What marks this site out? A phenylalanine sits in a short loop between two cysteines, with another phenylalanine two residues before it and many acidic side chains nearby. The site belongs to a putative lipoprotein from the bacterium Teredinibacter turnerae, and the sequence used may be one domain of it. All structures and outcomes here are computed: nobody has made or tested any of these binders, so every effect on binding is a prediction.

The target sequence is: MNIARKATTILLPLFTSIVLLGCNGDNKDHSTKELDEARAIWSKANLSYYQFTYRRFCFCPQTEALIIEVQNNQVTSAFYTPSGTYLSDEELAYVQNIDELFDTIEELIVDQADEVTVIYNSTYGYPEQVDVDLYKNAIDDEFTLNITDFNPIQI

The starting binder, a 67-residue miniprotein, is: PPPPADDADLAIYMKMFSRMLRRVIRRRRERGGGGDDDDSDREEEAIRRALQFLLDFFLYFQSQQRQ

Predicted structure:
């Protein structure tokens, strides 16, 4: 009794300070701030030629990873690994470069998803891992996007 | 055929499952424990499917280790 009441008394000033300093409704603002900081790092690196491996994880039938090549900020090729099957030009239209991925993540954070968590690369700022829970009313919509083997290409 | 499983893949799926469970617990807490029967049934079914996926993946992963 006394230990629990003492803990409650000590916590009351802490709760008051939290409420006065910030609202619990600022989660999306924090995620957007992190995204903007990472995008600034990416923009400063000024990379327009690069390659990376992209994979989507879900509790669903598996697809192979894509190795995506970007030249002059345009996706110029993508192929599945390990099969080696190249995407057609029509399929390439749906493949995103890193700038487009940032835009997609921003849309997810602000408008489309229930929760988004991102780990950004510390050197170049690009999203390394994006954990997404899309809809508040759906439980089986979780997915993770993963970028590995990022390699800037020098001209 | 699907790509070979490794430790990094397993870790991602385990983290995804943990996320699913935390989300279900939060949703049930927000409903006050007296939630809609349809919501509870869909949550339980989603958990069962994810557990079956994880079991299948783990058995496949284990078989890769014994080659």
């Amino acid at each position: 009794m006394n230990i629990a009441r003492k803990a409650t008394t000590i916590l009351l000033p802490l709760f008051t300070s939290i409420v006065l300093l910030g609202c619990n409704g600022d989660n999306k603002d924090h995620s957007t701030k992190e995204l903007d900081e990472a995008r600034a790092i990416w923009s400063k690196a000024n990379l327009s030629y690069y390659q990376f491996t992209y994979r989507r994880f879900c509790f669903c039938p598996q697809t192979e990873a894509l190795i995506i090549e970007v030249q002059n900020n345009q996706v110029t090729s993508a192929f599945y690994t390990p099969s080696g099957t190249y995407l057609s030009d029509e399929e390439l239209a749906y493949v995103q470069n890193i700038d487009e991925l940032f835009d997609t993540i921003e849309e997810l954070i602000v408008d489309q998803a229930d929760e988004v968590t991102v780990i950004y690369n510390s050197t170049y700022g690009y999203p390394e891992q994006v954990d997404v829970d899309l809809y508040k009313n759906a439980i089986d919509d979780e997915f993770t996007l993963n970028i590995t083997d990022f390699n800037p290409i020098q001209i | 055929p699907p790509p070979p499983a490794d430790d990094a893949d397993l870790a991602i799926y385990m983290k995804m499952f943990s996320r699913m469970l935390r989300r279900v617990i939060r949703r049930r807490r927000e409903r006050g424990g007296g939630g809609d029967d349809d919501d509870s049934d869909r949550e339980e079914e989603a958990i069962r499917r994810a557990l079956q996926f994880l079991l299948d993946f783990f058995l496949y992963f284990q078989s890769q280790q014994r080659q």

How does the starting binder meet this surface? It uses two helices. In helix 1, Ile12, Tyr13 and Met16 touch the target's Phe57, while Met16 and Met20 reach the target's Phe59, the residue between the cysteines. Arginines along the same helix face acids such as Asp114, Asp131, Asp133 and Glu142. Helix 2 brings Ala50, Phe53 and Leu54 to the other side of Phe59, and Ala46 to Ile139. Each mutant below is compared with the running best, which at the outset is this design.

What happens when the proline at position 3, in the loop before helix 1, becomes tyrosine, P3Y? Predicted binding is unchanged, and the edit is not carried forward. Pro3 makes only slight contact with the target's Arg55, Glu64 and Pro82; Tyr3 makes equally slight contact with Arg55 and Gln62. Elsewhere, the binder's Arg26 loses its salt bridge with Glu115. The larger aromatic ring probably adds little because it still finds little to rest against.

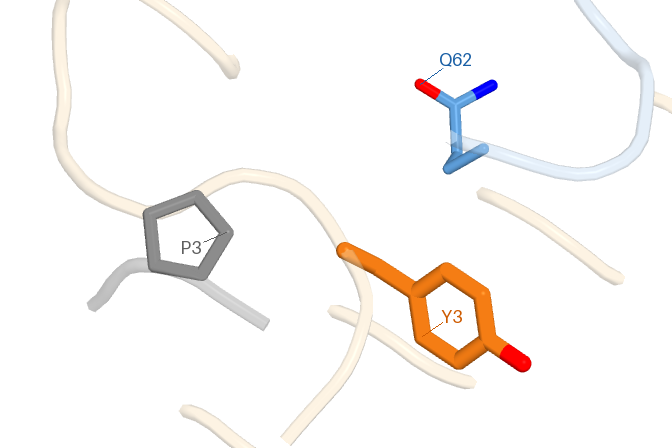
Close-up of P3Y near the target's Gln62, with the old side chain in gray, the new one in orange and the target's residue in blue. Dashes in these pictures mark polar contacts in a single prediction; the text counts only contacts that most of the models share.

What if the methionine at position 20, in the middle of helix 1, becomes lysine, M20K? This edit is predicted to be helpful, a plain gain, and it joins the running best. Met20 touches the target's Phe59, Ile139, Asp140 and Glu142. Lys20 keeps contact with Phe59 and Glu142, forms salt bridges with Asp140 and Glu142, and hydrogen-bonds to the backbone of Ile139. Two contacts disappear: Arg27 with Asn137, and Leu54 with Phe59. A positive charge likely suits this acidic patch better than a neutral side chain.

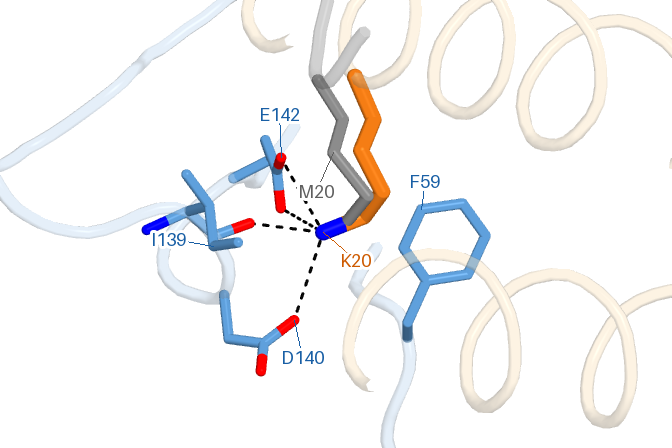
Close-up of M20K with the target's Phe59, Ile139, Asp140 and Glu142.

What do three edits do together: P3W in the leading loop, and A46P and F57Y in helix 2? Predicted affinity decreases, plainly but not drastically, so the running best stays as it is. Trp3 touches the target's Arg55 and Gln62 only slightly. Pro46 meets Asp140 where Ala46 meets Ile139, and Tyr57 loses the contact that the binder's Phe57 has with Gln62. Leu54 regains Phe59. The contacts don't show which edit is responsible.

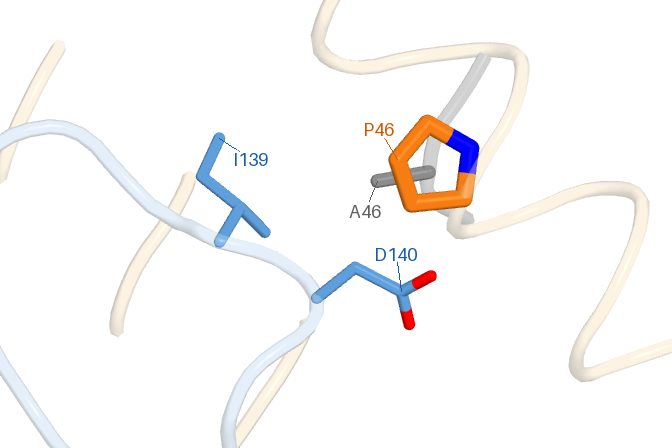
Close-up of A46P with the target's Ile139 and Asp140.

Can the binder take Y13W and F17D in helix 1 along with A46Y in helix 2? The predicted effect is strongly negative, and none of the three is kept. In the running best, Tyr13 touches the target's Phe57, Phe17 touches Phe59, and Ala46 touches Ile139. For the mutant, the model doesn't settle on a reliable way of binding, so its new contacts can't be read. Putting a charged aspartate in place of an aromatic ring beside Phe59 may contribute, but the edits are not separated.

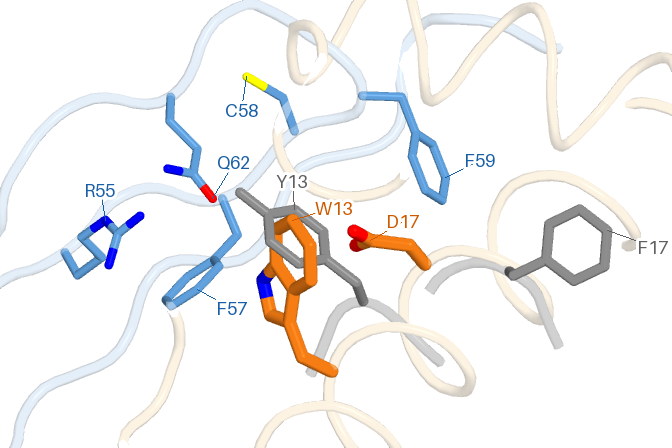
Close-up of Y13W and F17D, laid onto the earlier design's pose, with the target's Arg55, Phe57, Cys58, Phe59 and Gln62.

How does the binder fare with R26M in helix 1 and A50Y and F53R in helix 2? Predicted binding is sharply reduced, and the running best is retained. Before the edits, Arg26 forms a salt bridge with the target's Glu115, Ala50 touches Phe59, and Phe53 touches Phe59 and Cys60. Afterward, the predicted placement is too uncertain to say what replaces them. The mutant removes a positive charge, enlarges a small residue and swaps an aromatic one for a charged one, so the blame can't be assigned.

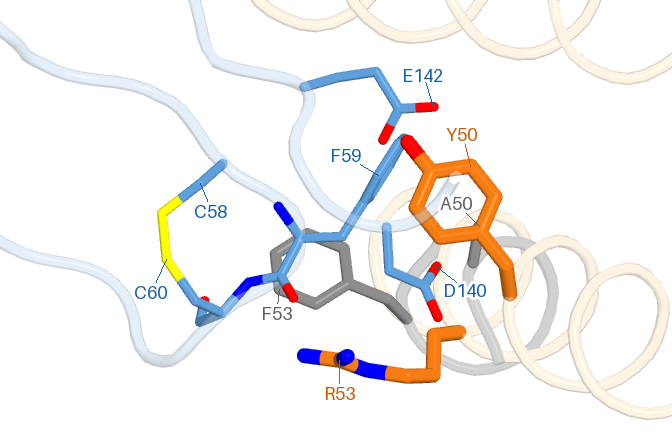
Close-up of A50Y and F53R, laid onto the earlier design's pose, with the target's Cys58, Phe59, Cys60, Asp140 and Glu142.

What does the alanine at position 50, in helix 2, do when it alone becomes leucine, A50L? The edit is predicted to be very harmful, and it is dropped. Ala50 rests against the target's Phe59. With Leu50, no trustworthy binding pose emerges, so the new contacts are unknown. Both side chains are nonpolar, which makes size the likelier problem: there may be no room for a bulkier residue between this helix and Phe59.

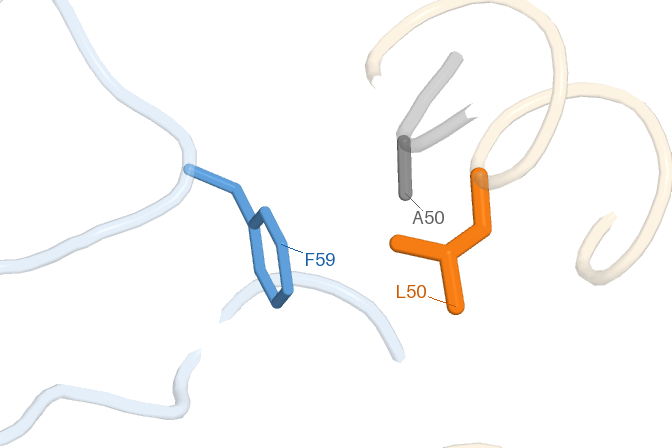
Close-up of A50L with the target's Phe59.

And if the phenylalanine at position 53, one turn further along helix 2, is cut back to alanine, F53A? Predicted affinity decreases greatly, and Phe53 stays. Phe53 touches the target's Phe59 and Cys60; Ala53 only grazes Phe59 and loses Cys60. The likely reason is the loss of a large aromatic surface that the small methyl side chain can't replace.

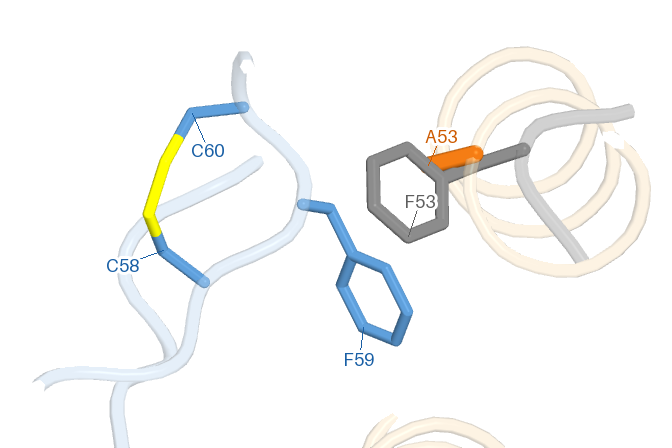
Close-up of F53A with the target's Cys58, Phe59 and Cys60.

What becomes of the arginine at position 23, late in helix 1, when it turns into glutamine, R23Q? The edit is predicted to be harmless, though it brings no gain and isn't adopted. Arg23 forms salt bridges with the target's Asp114 and Asp141, touches Asp133, and hydrogen-bonds to the backbone of Tyr135 and Ala138. Gln23 has one hydrogen bond, to Glu115. Meanwhile, Pro3 gains contact with Gln62, Thr63 and Glu64. Those gains may offset the lost charge pairs, but the contacts alone can't establish that.

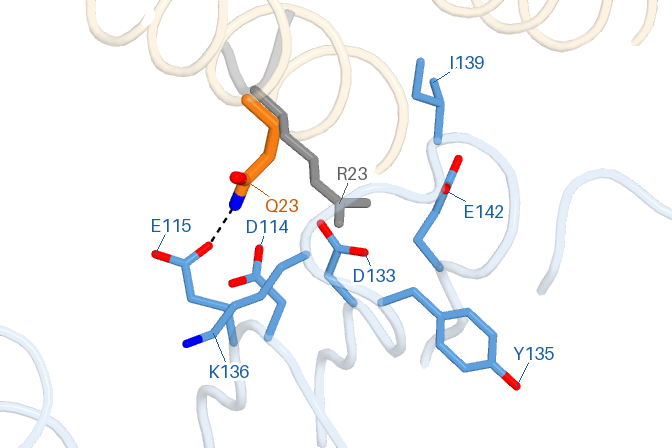
Close-up of R23Q with the target's Asp114, Glu115, Asp133, Tyr135, Lys136, Ile139 and Glu142.

Does the tyrosine at position 13, in helix 1, tolerate a change to serine, Y13S? Predicted binding is strongly reduced, and the running best keeps its tyrosine. Tyr13 lies against the target's Phe57, whereas Ser13 has no lasting contact with the target. The binder's Phe53 gains Cys58 and its Phe57 gains the target's Phe57, but Lys20 loses its hydrogen bond to the backbone of Ile139. Serine is probably too small and polar to stand in for an aromatic ring here.

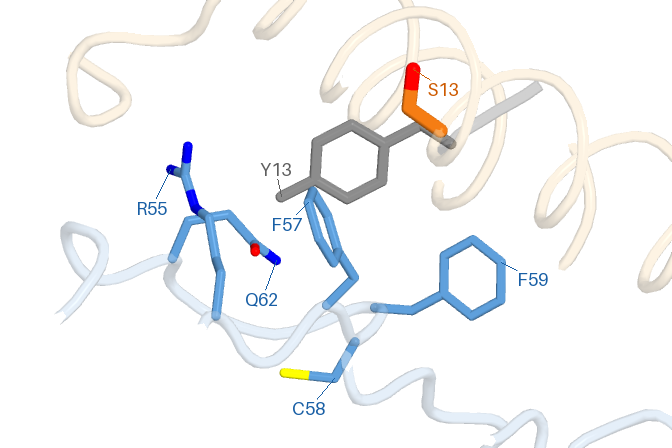
Close-up of Y13S with the target's Arg55, Phe57, Cys58, Phe59 and Gln62.

What if the binder's phenylalanine at position 57, toward the end of helix 2, becomes asparagine, F57N? Predicted affinity holds steady, and the edit is left out. The binder's Phe57 touches the target's Gln62; Asn57 hydrogen-bonds to that same residue, and Leu54 gains contact with Phe59. A polar side chain is a reasonable partner for glutamine, which may be why losing the ring costs nothing here.

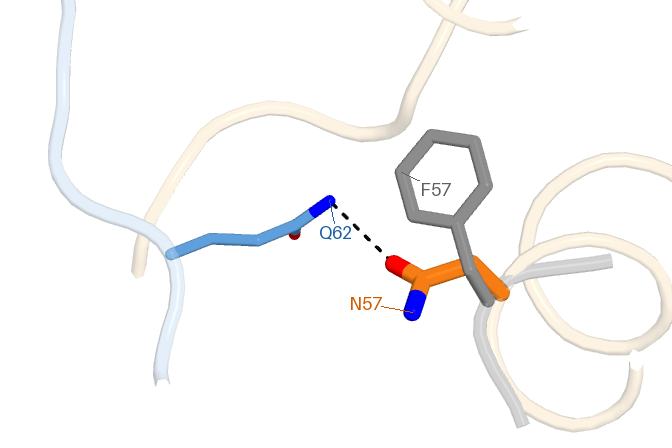
Close-up of F57N with the target's Gln62.

How does position 46, early in helix 2, respond when its alanine alone becomes serine, A46S? Predicted binding is improved, again plainly, and Ser46 enters the running best beside Lys20. Ala46 touches the target's Ile139. Ser46 keeps that contact and adds a hydrogen bond to Asp140, while Arg42 also comes to touch Ile139. Lys20 gives up its hydrogen bond to the backbone of Ile139. The likely benefit is a polar group gained with very little added bulk.

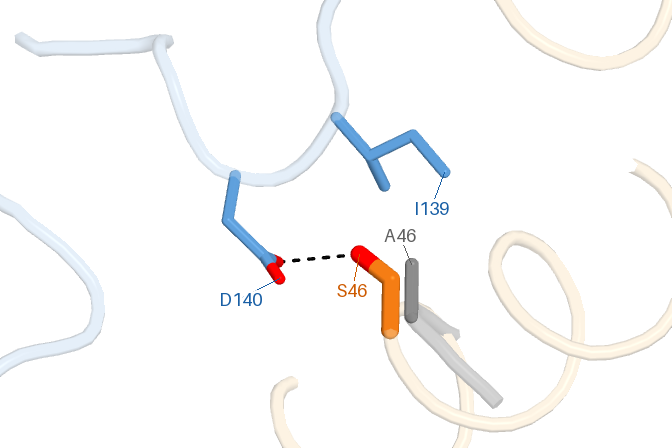
Close-up of A46S with the target's Ile139 and Asp140.

What follows from combining M16L in helix 1 with S46N and F53I in helix 2? The predicted effect is negative, and severely so; all three edits are discarded. In the running best, Met16 touches the target's Phe57, Cys58, Phe59, Glu142, Phe143 and Thr144. Ser46 touches Ile139 and hydrogen-bonds to Asp140, and Phe53 touches Phe59, Cys60 and Gln62. The mutant's pose can't be trusted, so the fate of these contacts is unclear, as is each edit's share of the loss.

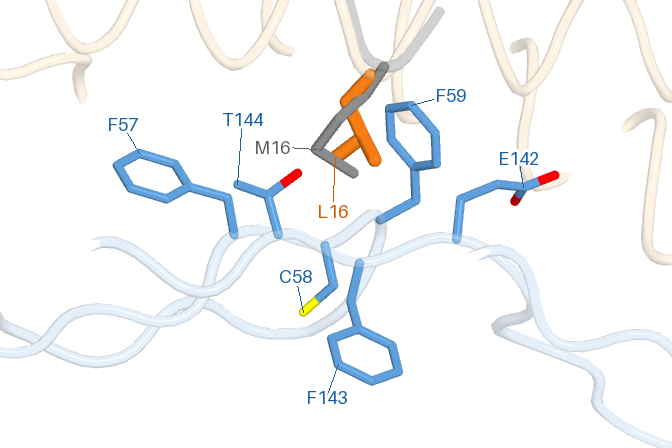
Close-up of M16L with the target's Phe57, Cys58, Phe59, Glu142, Phe143 and Thr144.

What is the result of P3I in the leading loop, K15R in helix 1 and Y60R near the end of helix 2, made together? The trio is predicted to be helpful, a plain gain, and all three edits are carried forward. Pro3 has no steady contact in the running best, but Ile3 touches the target's Gln62, Thr63 and Glu64. Arg15 keeps Lys15's salt bridge with Asp131 and adds contact and a hydrogen bond with Gln129. Arg60 hydrogen-bonds to Gln62, where Tyr60 has no steady partner. Arg19 gains a hydrogen bond to Thr117 but loses its salt bridge with Asp131 and its hydrogen bond to the backbone of Val132. All three new side chains gain contacts, yet their separate contributions remain unknown.

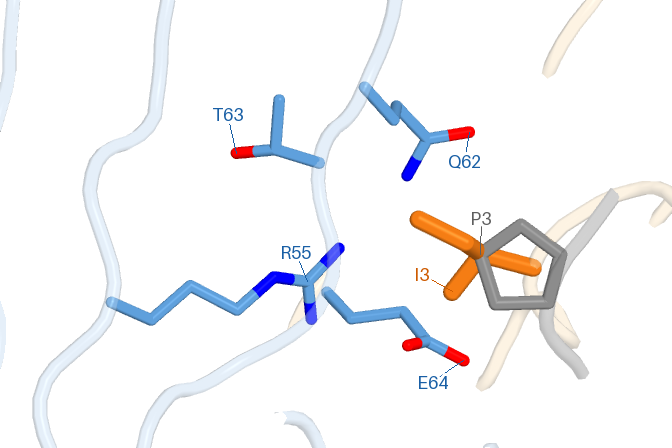
Close-up of P3I, with the old binder laid onto the new pose, and the target's Arg55, Gln62, Thr63 and Glu64.

Would tryptophan serve better than isoleucine at position 3, I3W? Predicted affinity decreases, a plain loss, so Ile3 remains. Trp3 still touches the target's Gln62 and Glu64, but it exchanges Thr63 for Pro82. Arg15 loses its contact with Gln129, and Arg60 loses its hydrogen bond to Gln62. The larger ring may fit less well with its surroundings.

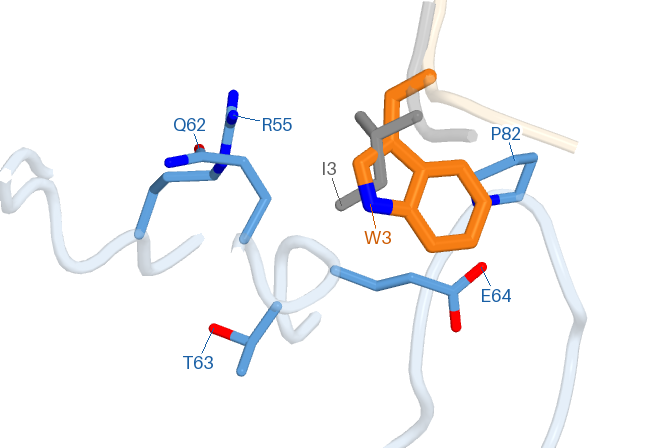
Close-up of I3W with the target's Arg55, Gln62, Thr63, Glu64 and Pro82.

What does M16L do in helix 1 when it is the only edit? Predicted binding is unchanged, and Met16 is kept. Leu16 retains contact with the target's Phe57, Cys58, Phe59, Glu142 and Phe143, losing only Thr144. Tyr13 loses Phe59. Arg19 trades its hydrogen bond to Thr117 for a salt bridge with Asp131 and hydrogen bonds to the backbone of Val132 and Phe143. Both side chains are nonpolar and of similar size, which probably explains the tolerance.

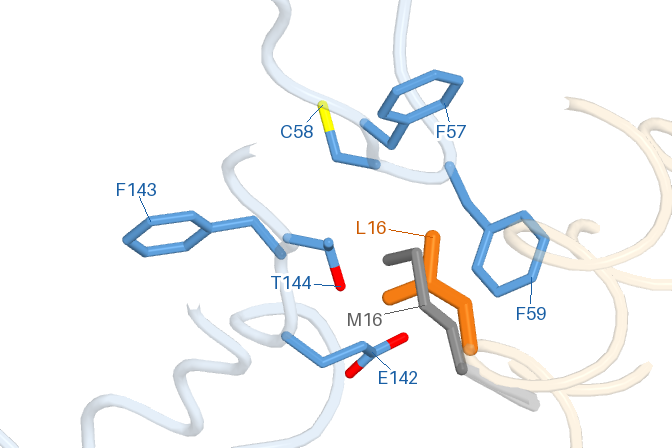
Close-up of M16L as a single edit, with the target's Phe57, Cys58, Phe59, Glu142, Phe143 and Thr144.

Is the positive charge at position 19, in helix 1, needed, or can leucine replace it, R19L? The edit is predicted to be harmless, and the running best again stands. Arg19 hydrogen-bonds to the target's Thr117, forms a salt bridge with Asp133 and touches Asp131; Leu19 keeps only the last. The whole pose shifts. Arg27 forms a salt bridge with Asp133 and Arg23 touches Glu115, while Arg15 loses Gln129 and Met16 loses Glu142. Arg27's charge may make up for the one removed.

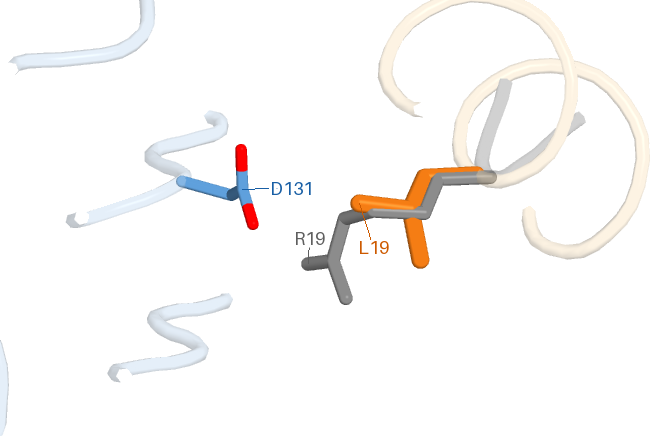
Close-up of R19L, with the old binder laid onto the new pose, and the target's Asp131.

Which design comes out best overall? It is the one carrying P3I, K15R, M20K, A46S and Y60R, and its predicted binding is greatly improved over the starting binder.

Its sequence is: PPIPADDADLAIYMRMFSRKLRRVIRRRRERGGGGDDDDSDREEESIRRALQFLLDFFLRFQSQQRQ

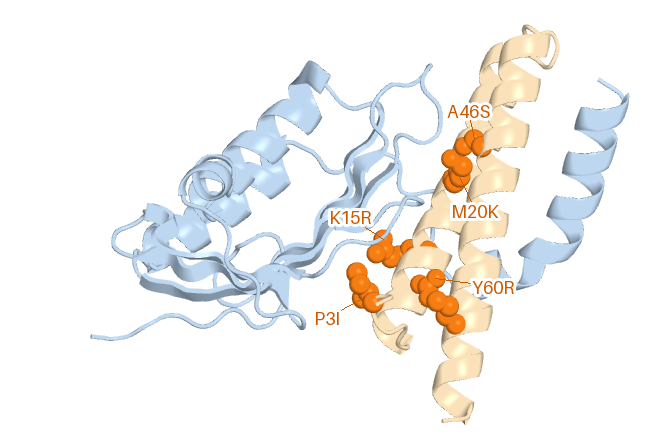
The whole final complex, with the target in pale blue, the binder in pale orange and the side chains that differ from the start as orange spheres.

So what does this target want from a binder? The predictions favor an aromatic and nonpolar core around the target's Phe57 and Phe59. Tyr13 and Phe53 carry much of it: shrinking either one alone is predicted to be very harmful. Position 16 needs a nonpolar side chain, and methionine and leucine do about equally well. Position 50 should stay small, since leucine alone is predicted to ruin binding.

Around that core, the acids favor positive charge. Lysine at position 20, facing Asp140 and Glu142, is the clearest case. Not every arginine is essential, though: positions 19 and 23 each tolerate a neutral replacement when changed singly, which doesn't show that both could go at once. Arginines at 15 and 60 look promising beside Gln129, Asp131 and Gln62, but they are tested only together with P3I.

At position 46, a small polar serine is favored; proline, tyrosine and asparagine appear only in mutants that do worse, always with other edits. Position 3 seems to prefer isoleucine to tryptophan, while tyrosine gains nothing over the original proline. Position 57 accepts asparagine in place of phenylalanine. What the predictions advise against is bulk at position 50, loss of the rings at 13 and 53, and, less certainly, a negative charge at position 17 beside Phe59.